Mutating an antibody Fv against a bacterial mitomycin resistance protein

The starting design is an antibody Fv whose heavy and light chain loops sit across a largely helical patch of a bacterial mitomycin resistance protein. Every structure described here is a computed model of the two proteins together, and every binding outcome is a prediction from such models, not a measurement.

Target sequence: MAASIEISSLKRAGNLQDLISVGPATLRDFELLGIRSVAQLAKSNPSKMYRRLCELTGETQDICCLDVFQAAVAQARSPRLAPEKSVWWYWSRKRKARRGKA

Starting design: VH: EVQLVQSGAEVKKPGESLKISCKGSGYDFTSDAIGWVRQMPGKGLEWMGIISPFQSVTRYSPSFQGQVTISADKSITTAYLQWSSLKASDTAMYYCARVDIETSFDYWGQGTLVTVSS VL: DIVMTQTPLSSPVTLGQPASISCRSSQSLLFLDEFEDLSWLQQRPGQPPRLLIYDASKRFSGVPDRFSGSGAGTDFTLKISRVEAEDVGVYYCMQNLLHPYTFGGGTKVEIK

Predicted complex (target, then binder):
């Protein structure tokens, strides 16, 4: 039986792989960015993460990487996050709505 | 407190090799990049390149690509700038700086003066 | 490459009076309609550069509030509201939007 940490509210979002919208590709991006914990992620700016990823890979990344980062950071910052904000397409729609106002 | 401590001044002759160092402390070294900046005597600042130490990913300014090597050893929280064959035109002050994802070039080393002369 | 042009080259200032330094970039520094990739650095005589302002207007930790940054797009300004003796040095703007990162030519602030 694998030991589970019963009082994990302090560690509740301590595993990056447990974040909604975060798959294997995003976990590899976090490694490249030097983000190894939910605590680090909570302190990060998604847009600056996206810029750094493009810089380190040497190419413009798909913009939905930004939307995933938004969802991941929001979860890291708020244990009681509204469920719709944990999915990357919520952030995609918000971003597109913002640009459409120009 | 965040500190970047650079190796001491160097006096070299053209054609010699050199490796200077920048040791970071007071923060998670692998979570932030290190940039190298040249300041030639009496001149302004020039960005040379950046390294992300966790994966040792480097990017160079085109002006310095192939002229220097940037590297890091995360086990001793140290970044390096290296020449295989120095030129007199390499005489300058060399700075390392932490390139934080939020604030960018926020903490700077004290500088390493490199003098290359015959 | 993004060209950064600073004016003036030299700014002699009476102690206690304001100073204003201009930086112009050859293209917009706005990233994702969200922040400007423009920093201001101070280099006192014989010292390494020191970050004053990032994202065009955000003061870095420990920087006195007499330093302020403003501007958007391609035109940016650093202001020192009351110049003190310790403010003597060269001030650089820097863009970190695109590689290669580039600096302005510098503005020397000195007491007249």

Binder residues carry the prefix H: for the heavy chain or L: for the light chain, and target residues have no prefix. Numbering runs sequentially along each chain and follows no antibody scheme.

In CDR-H1, H:D28 forms a salt bridge with the target's R36, while CDR-H2 lies over L32 and L56. From CDR-H3, H:I101 nestles against K48, M49 and R52. The light chain covers S47, Y50 and R51, pairs acidic side chains with K48, R51 and R99, and hydrogen-bonds to E55 through CDR-L3.

What does H:R59K + L:Y54T do? This design scores below the starting one. H:R59 hydrogen-bonds to the backbone of E55, L56 and T57, whereas the framework residue L:Y54 only grazes K48. The mutant cannot be placed reliably on the target. Lysine keeps the charge but lacks arginine's broad array of hydrogen-bond donors, which may matter here, although neither mutation is tested alone.

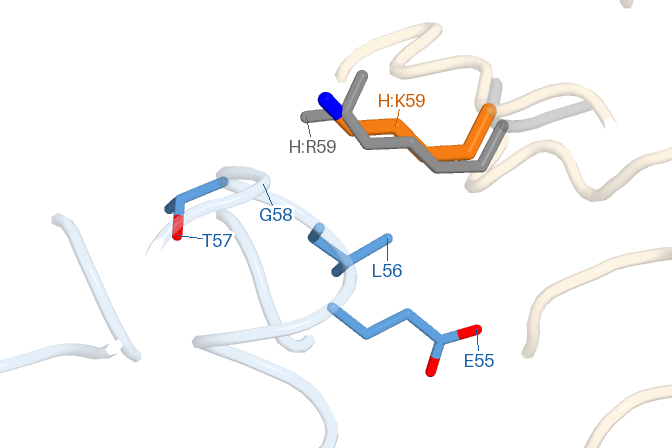
H:R59K is shown with the old side chain in gray, the new one in orange, and target residues E55, L56, T57 and G58 in blue. These views use one predicted model apiece and draw its polar contacts as dashes; the text follows the consensus of the predictions, so the two can differ.

How does L:L32W fare? It is predicted to bind far more weakly than the start. The CDR-L1 leucine rests against S47, and with tryptophan there the model finds no dependable binding arrangement. The large, rigid indole probably needs more room than this spot offers.

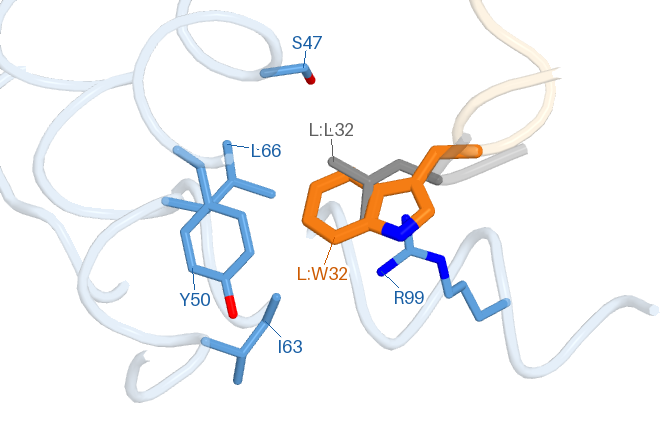
L:L32W is shown near target residues S47, Y50, I63, L66 and R99.

What about H:V57L? The mutation is predicted to be neutral and is not kept. Valine and leucine both lean on the target's L56, so either aliphatic side chain seems to serve this hydrophobic contact. Elsewhere, L:Y101 settles against E55, with no evident benefit.

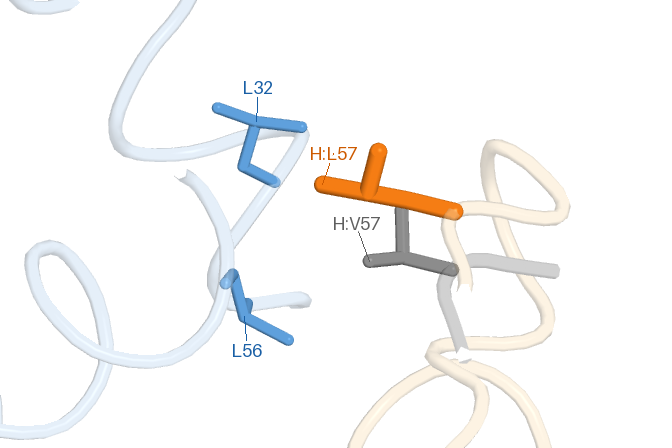
H:V57L is shown beside the target's L32 and L56.

Does H:T30Y change the prediction? It scores about level with the start, which remains the best design so far. Threonine's hydrogen bond to R36 gives way to tyrosine lying against that arginine, while H:V57 gains contact with the target's L32 and L:Y101 with E55. Aromatic rings often pair well with arginine, and the exchange appears roughly even.

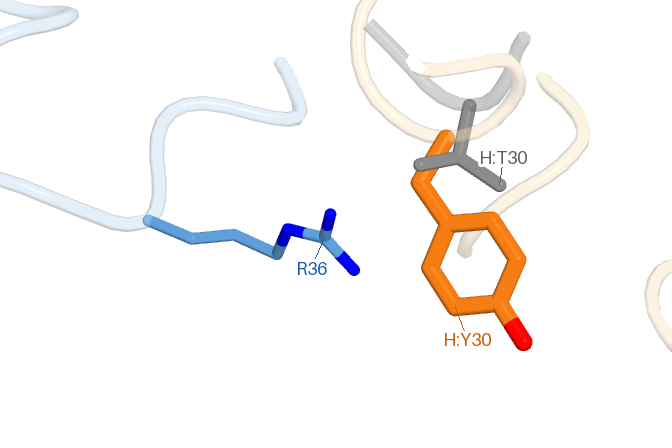
H:T30Y is shown with target residue R36.

What comes of L:L32G + L:E34D? Predicted binding is essentially unchanged, and the pair is set aside. Glycine gives up leucine's contact with S47, but the shorter acid at L:34 keeps the hydrogen bond to that serine and also nestles against it. In addition, H:S31 hydrogen-bonds to R36 and L:F35 reaches R51. The leucine thus looks dispensable, at least with aspartate nearby.

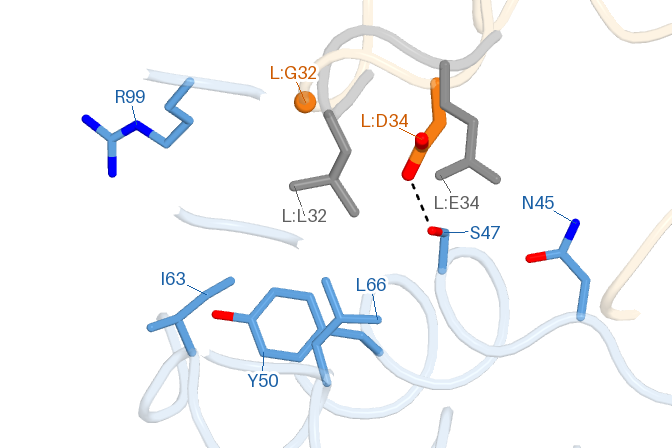
L:L32G + L:E34D is shown with target residues including N45, S47, Y50 and R99.

How does L:L32Q + L:F35D compare? It is a far poorer predicted binder than the start. Originally the leucine touches S47 and the phenylalanine covers S47 and K48, but the mutant complex is too uncertain to read. Since L:32 can lose its side chain in the previous design, suspicion falls on swapping the aromatic ring for a small, charged group. Glutamine may nonetheless share the blame.

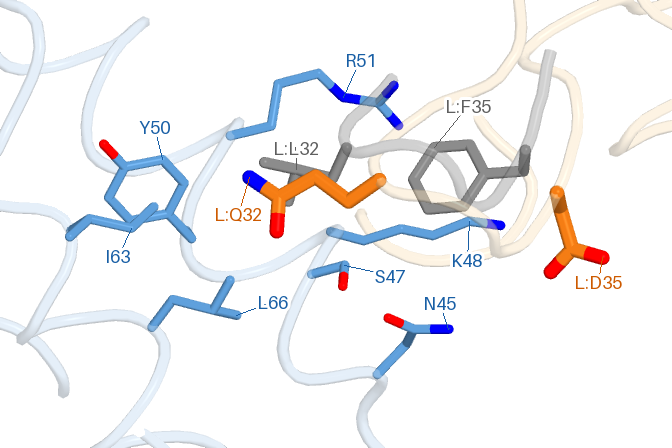
L:L32Q + L:F35D is shown with target residues including S47, K48, Y50 and R51.

What is the effect of H:S52L + H:V57W? The pair is predicted to be strongly deleterious. Both original CDR-H2 residues touch L56, and after the change the Fv has no well-defined position on the target. Enlarging two side chains that meet the same leucine may crowd the site, though their separate effects are unknown.

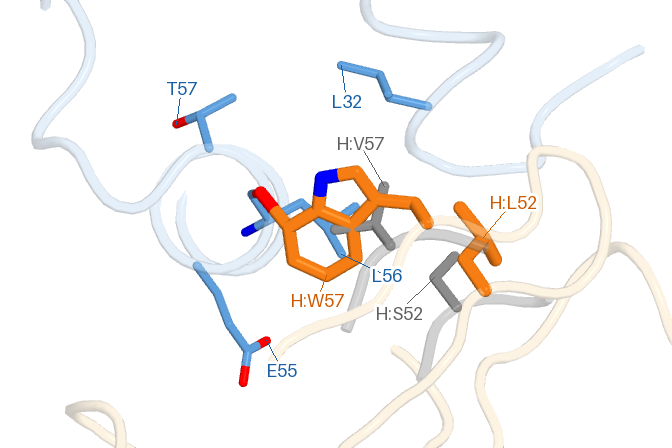
H:S52L + H:V57W is shown near the target's L32, E55, L56 and T57.

Where does H:V57Y + L:Y101E land? It scores below the start, which is still the best design so far. The valine lies against L56 and the CDR-L3 tyrosine hydrogen-bonds to E55, but their replacements yield no trustworthy contacts. A glutamate facing E55 could be repelled, and a ring at H:57 could be too bulky. Either would fit the result.

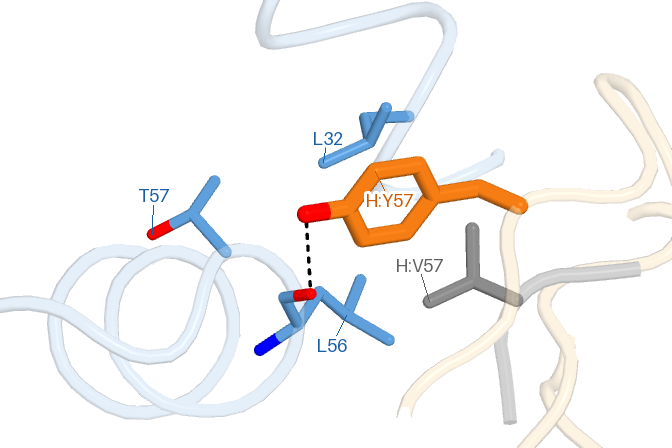
H:V57Y is shown beside the target's L32, L56 and T57.

What happens with H:S52Y + L:F31Y? This design is predicted to bind more tightly than the start and becomes the best design so far. Where serine touches only L56, H:Y52 lies against R52 and L56 and hydrogen-bonds to E55. A ring tipped with a hydroxyl seems well suited to this mix of hydrophobic and charged side chains. L:Y31 keeps phenylalanine's contact with R51 and adds a hydrogen bond to its backbone, but leaves Y50.

Nearby, H:Q55 gains a hydrogen bond to the backbone of the target's L32 and a contact with L56. In exchange, H:S31 lets go of Q40, H:V57 of L56, and H:R59 of T57. Both mutations are carried forward, and this comparison cannot divide the credit between them.

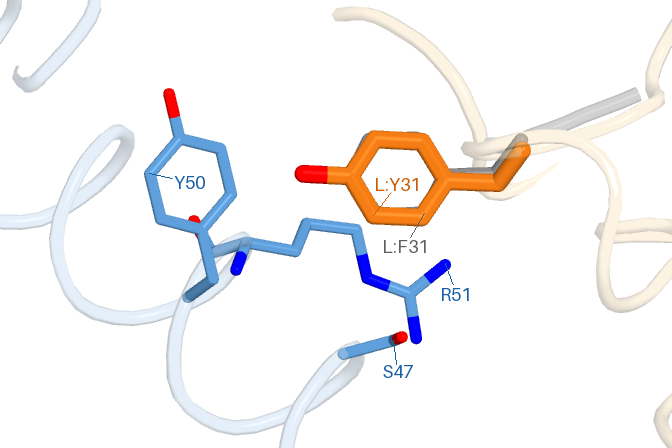
L:F31Y is shown with target residues S47, Y50 and R51.

What follows from H:Y52T? The result is a poorer predicted binder than the best design so far, so tyrosine stays. Threonine still touches L56 but reaches neither R52 nor E55. H:Q55 loses its new contacts and H:I101 parts from M49, although H:S31 regains Q40 and H:F54 rests on R36. This single change shows that H:Y52 matters to the prediction, probably through its reach across the helix.

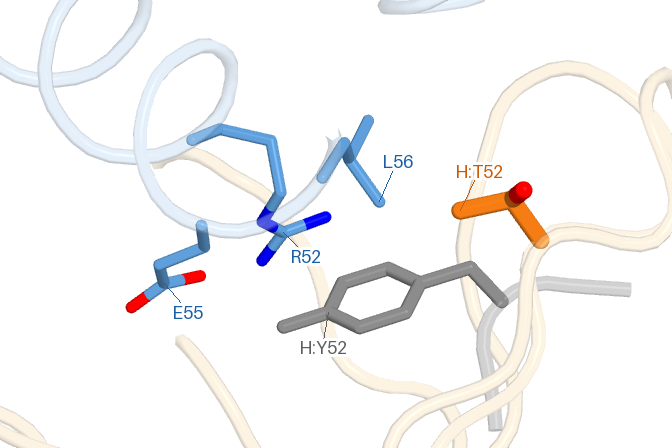
H:Y52T is shown near target residues R52, E55 and L56.

How does H:A33G fare? It scores far above the best design so far and takes its place. Alanine and glycine alike only brush R52. Elsewhere, H:Y52 now also presses against E55, which is hydrogen-bonded by L:H99 and no longer by L:Y101. H:F54 leaves E31, and L:Y31 loses its bond to the R51 backbone. These shifts do not explain so large a gain. Removing the methyl group may let CDR-H1 or its neighbors settle differently, but that is conjecture.

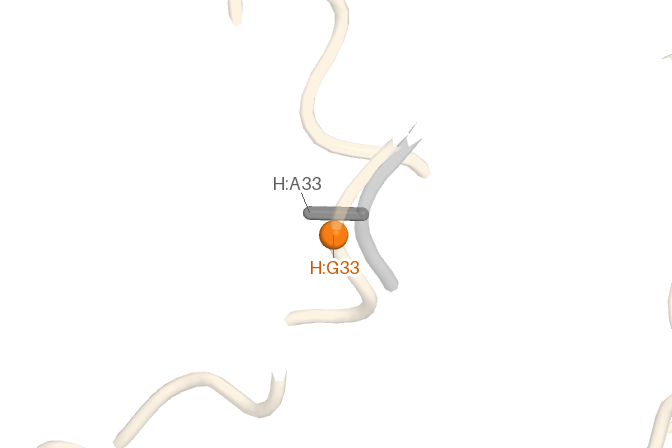
H:A33G is shown with no target residue close enough to be drawn.

What does H:Y52S + L:Y31F do now? Restoring these starting residues is predicted to weaken binding greatly, so both tyrosines are retained. Serine touches L56 and hydrogen-bonds to the backbone of the target's L32, but gives up R52 and E55, while H:Q55 loses its backbone bond and its contact with L56. Gains at H:S31 and H:F54 evidently do not compensate. Either ring at L:31 rests on R51, which suggests that most of the loss comes from H:52. Glycine at H:33 does not sustain the improvement alone.

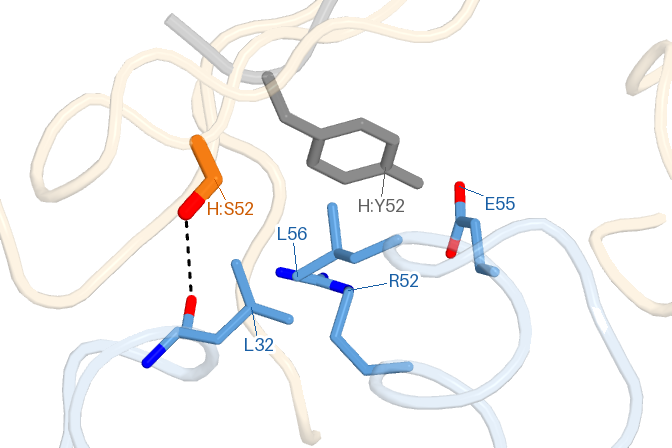
H:Y52S is shown with the target's L32, R52, E55 and L56.

Does H:F54L make a difference? It scores about the same as the best design so far and is not adopted. By this stage the phenylalanine has no consistent partner on the target, and leucine merely skims E31, L32, G34 and R36. The position appears to contribute little with either side chain.

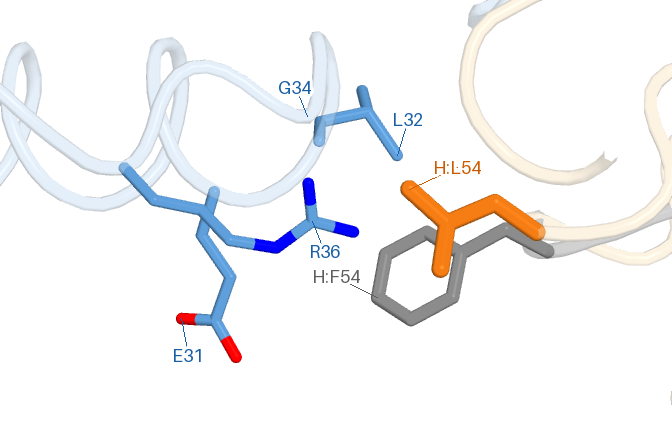
H:F54L is shown near the target's E31, L32, G34 and R36.

What comes of H:Q55E + H:I101L? The pair is predicted to be deleterious and is dropped. Leucine at H:101 preserves isoleucine's contacts with K48, M49 and R52. Glutamate at H:55 still touches the target's L32 but loses the hydrogen bond to its backbone and the contact with L56. Unlike glutamine, a charged glutamate side chain cannot donate a hydrogen bond, making it the likelier cause, though the mutations are not separated. The decline comes despite a new salt bridge from H:D32 to R52 and new contacts between H:S31 and G34.

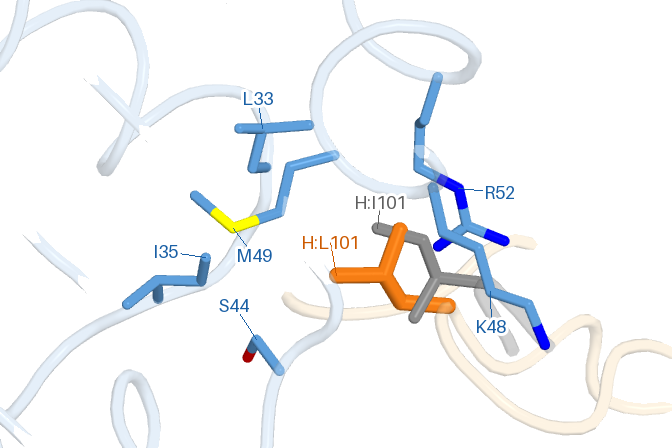
H:I101L is shown with target residues including K48, M49 and R52.

What about L:H99Y? It is a much poorer predicted binder than the best design so far. Histidine hydrogen-bonds to E55, whereas tyrosine hardly meets it. L:Y101 resumes its hydrogen bond to E55, but H:Y52 no longer presses against that glutamate. The longer tyrosine presumably cannot put its donor where the compact imidazole does, and it may disturb its neighbors.

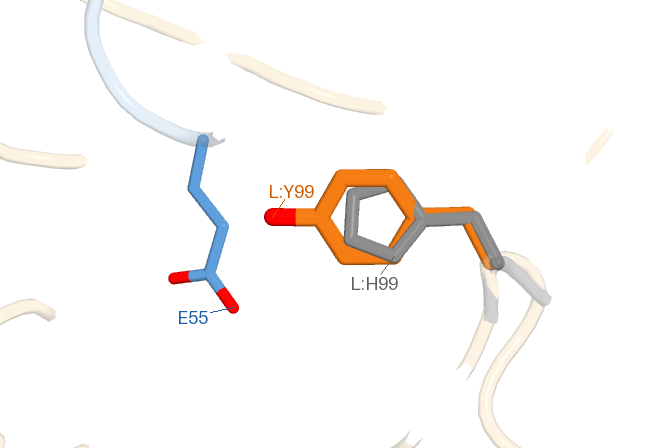
L:H99Y is shown beside target residue E55.

The best design overall carries H:A33G + H:S52Y + L:F31Y. It is predicted to bind far more tightly than the start, and its interface is modeled with confidence.

Final design: VH: EVQLVQSGAEVKKPGESLKISCKGSGYDFTSDGIGWVRQMPGKGLEWMGIIYPFQSVTRYSPSFQGQVTISADKSITTAYLQWSSLKASDTAMYYCARVDIETSFDYWGQGTLVTVSS VL: DIVMTQTPLSSPVTLGQPASISCRSSQSLLYLDEFEDLSWLQQRPGQPPRLLIYDASKRFSGVPDRFSGSGAGTDFTLKISRVEAEDVGVYYCMQNLLHPYTFGGGTKVEIK

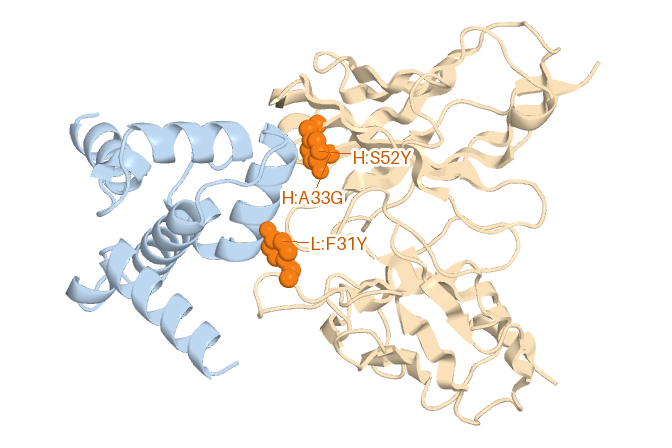
The whole final complex is shown with the target in pale blue, the binder in pale orange, and the side chains that differ from the start as orange spheres.

Against this target, the predictions favor a binder that follows the helical stretch from S47 to L56 with both hydrophobic contact and well-placed hydrogen-bond donors. Around R52, E55 and L56, the clearest preferences, each supported by a single mutation, are tyrosine at H:52, histidine at L:99 and glycine at H:33. Paired mutations suggest keeping glutamine at H:55 and arginine at H:59 for bonds to the target's backbone, and an aromatic ring at L:35 over S47, K48 and R51. Tyrosine at L:31 also covers R51, though its own contribution is not isolated. The modeled interface further rests on an aliphatic side chain at H:101 and on the untested aspartates H:D28, L:D37 and L:D55, which pair with R36, R51 and K48 respectively.

The predictions tolerate H:T30Y, H:F54L, H:V57L and L:L32G + L:E34D without rewarding them. They disfavor tryptophan at L:32, tyrosine at L:99 and a small residue in place of H:Y52. With less certainty, because the evidence comes from paired mutations, they also argue against large aromatic rings at H:57 and against new acids at L:35, L:101 or H:55, even though this face of the target is rich in basic residues.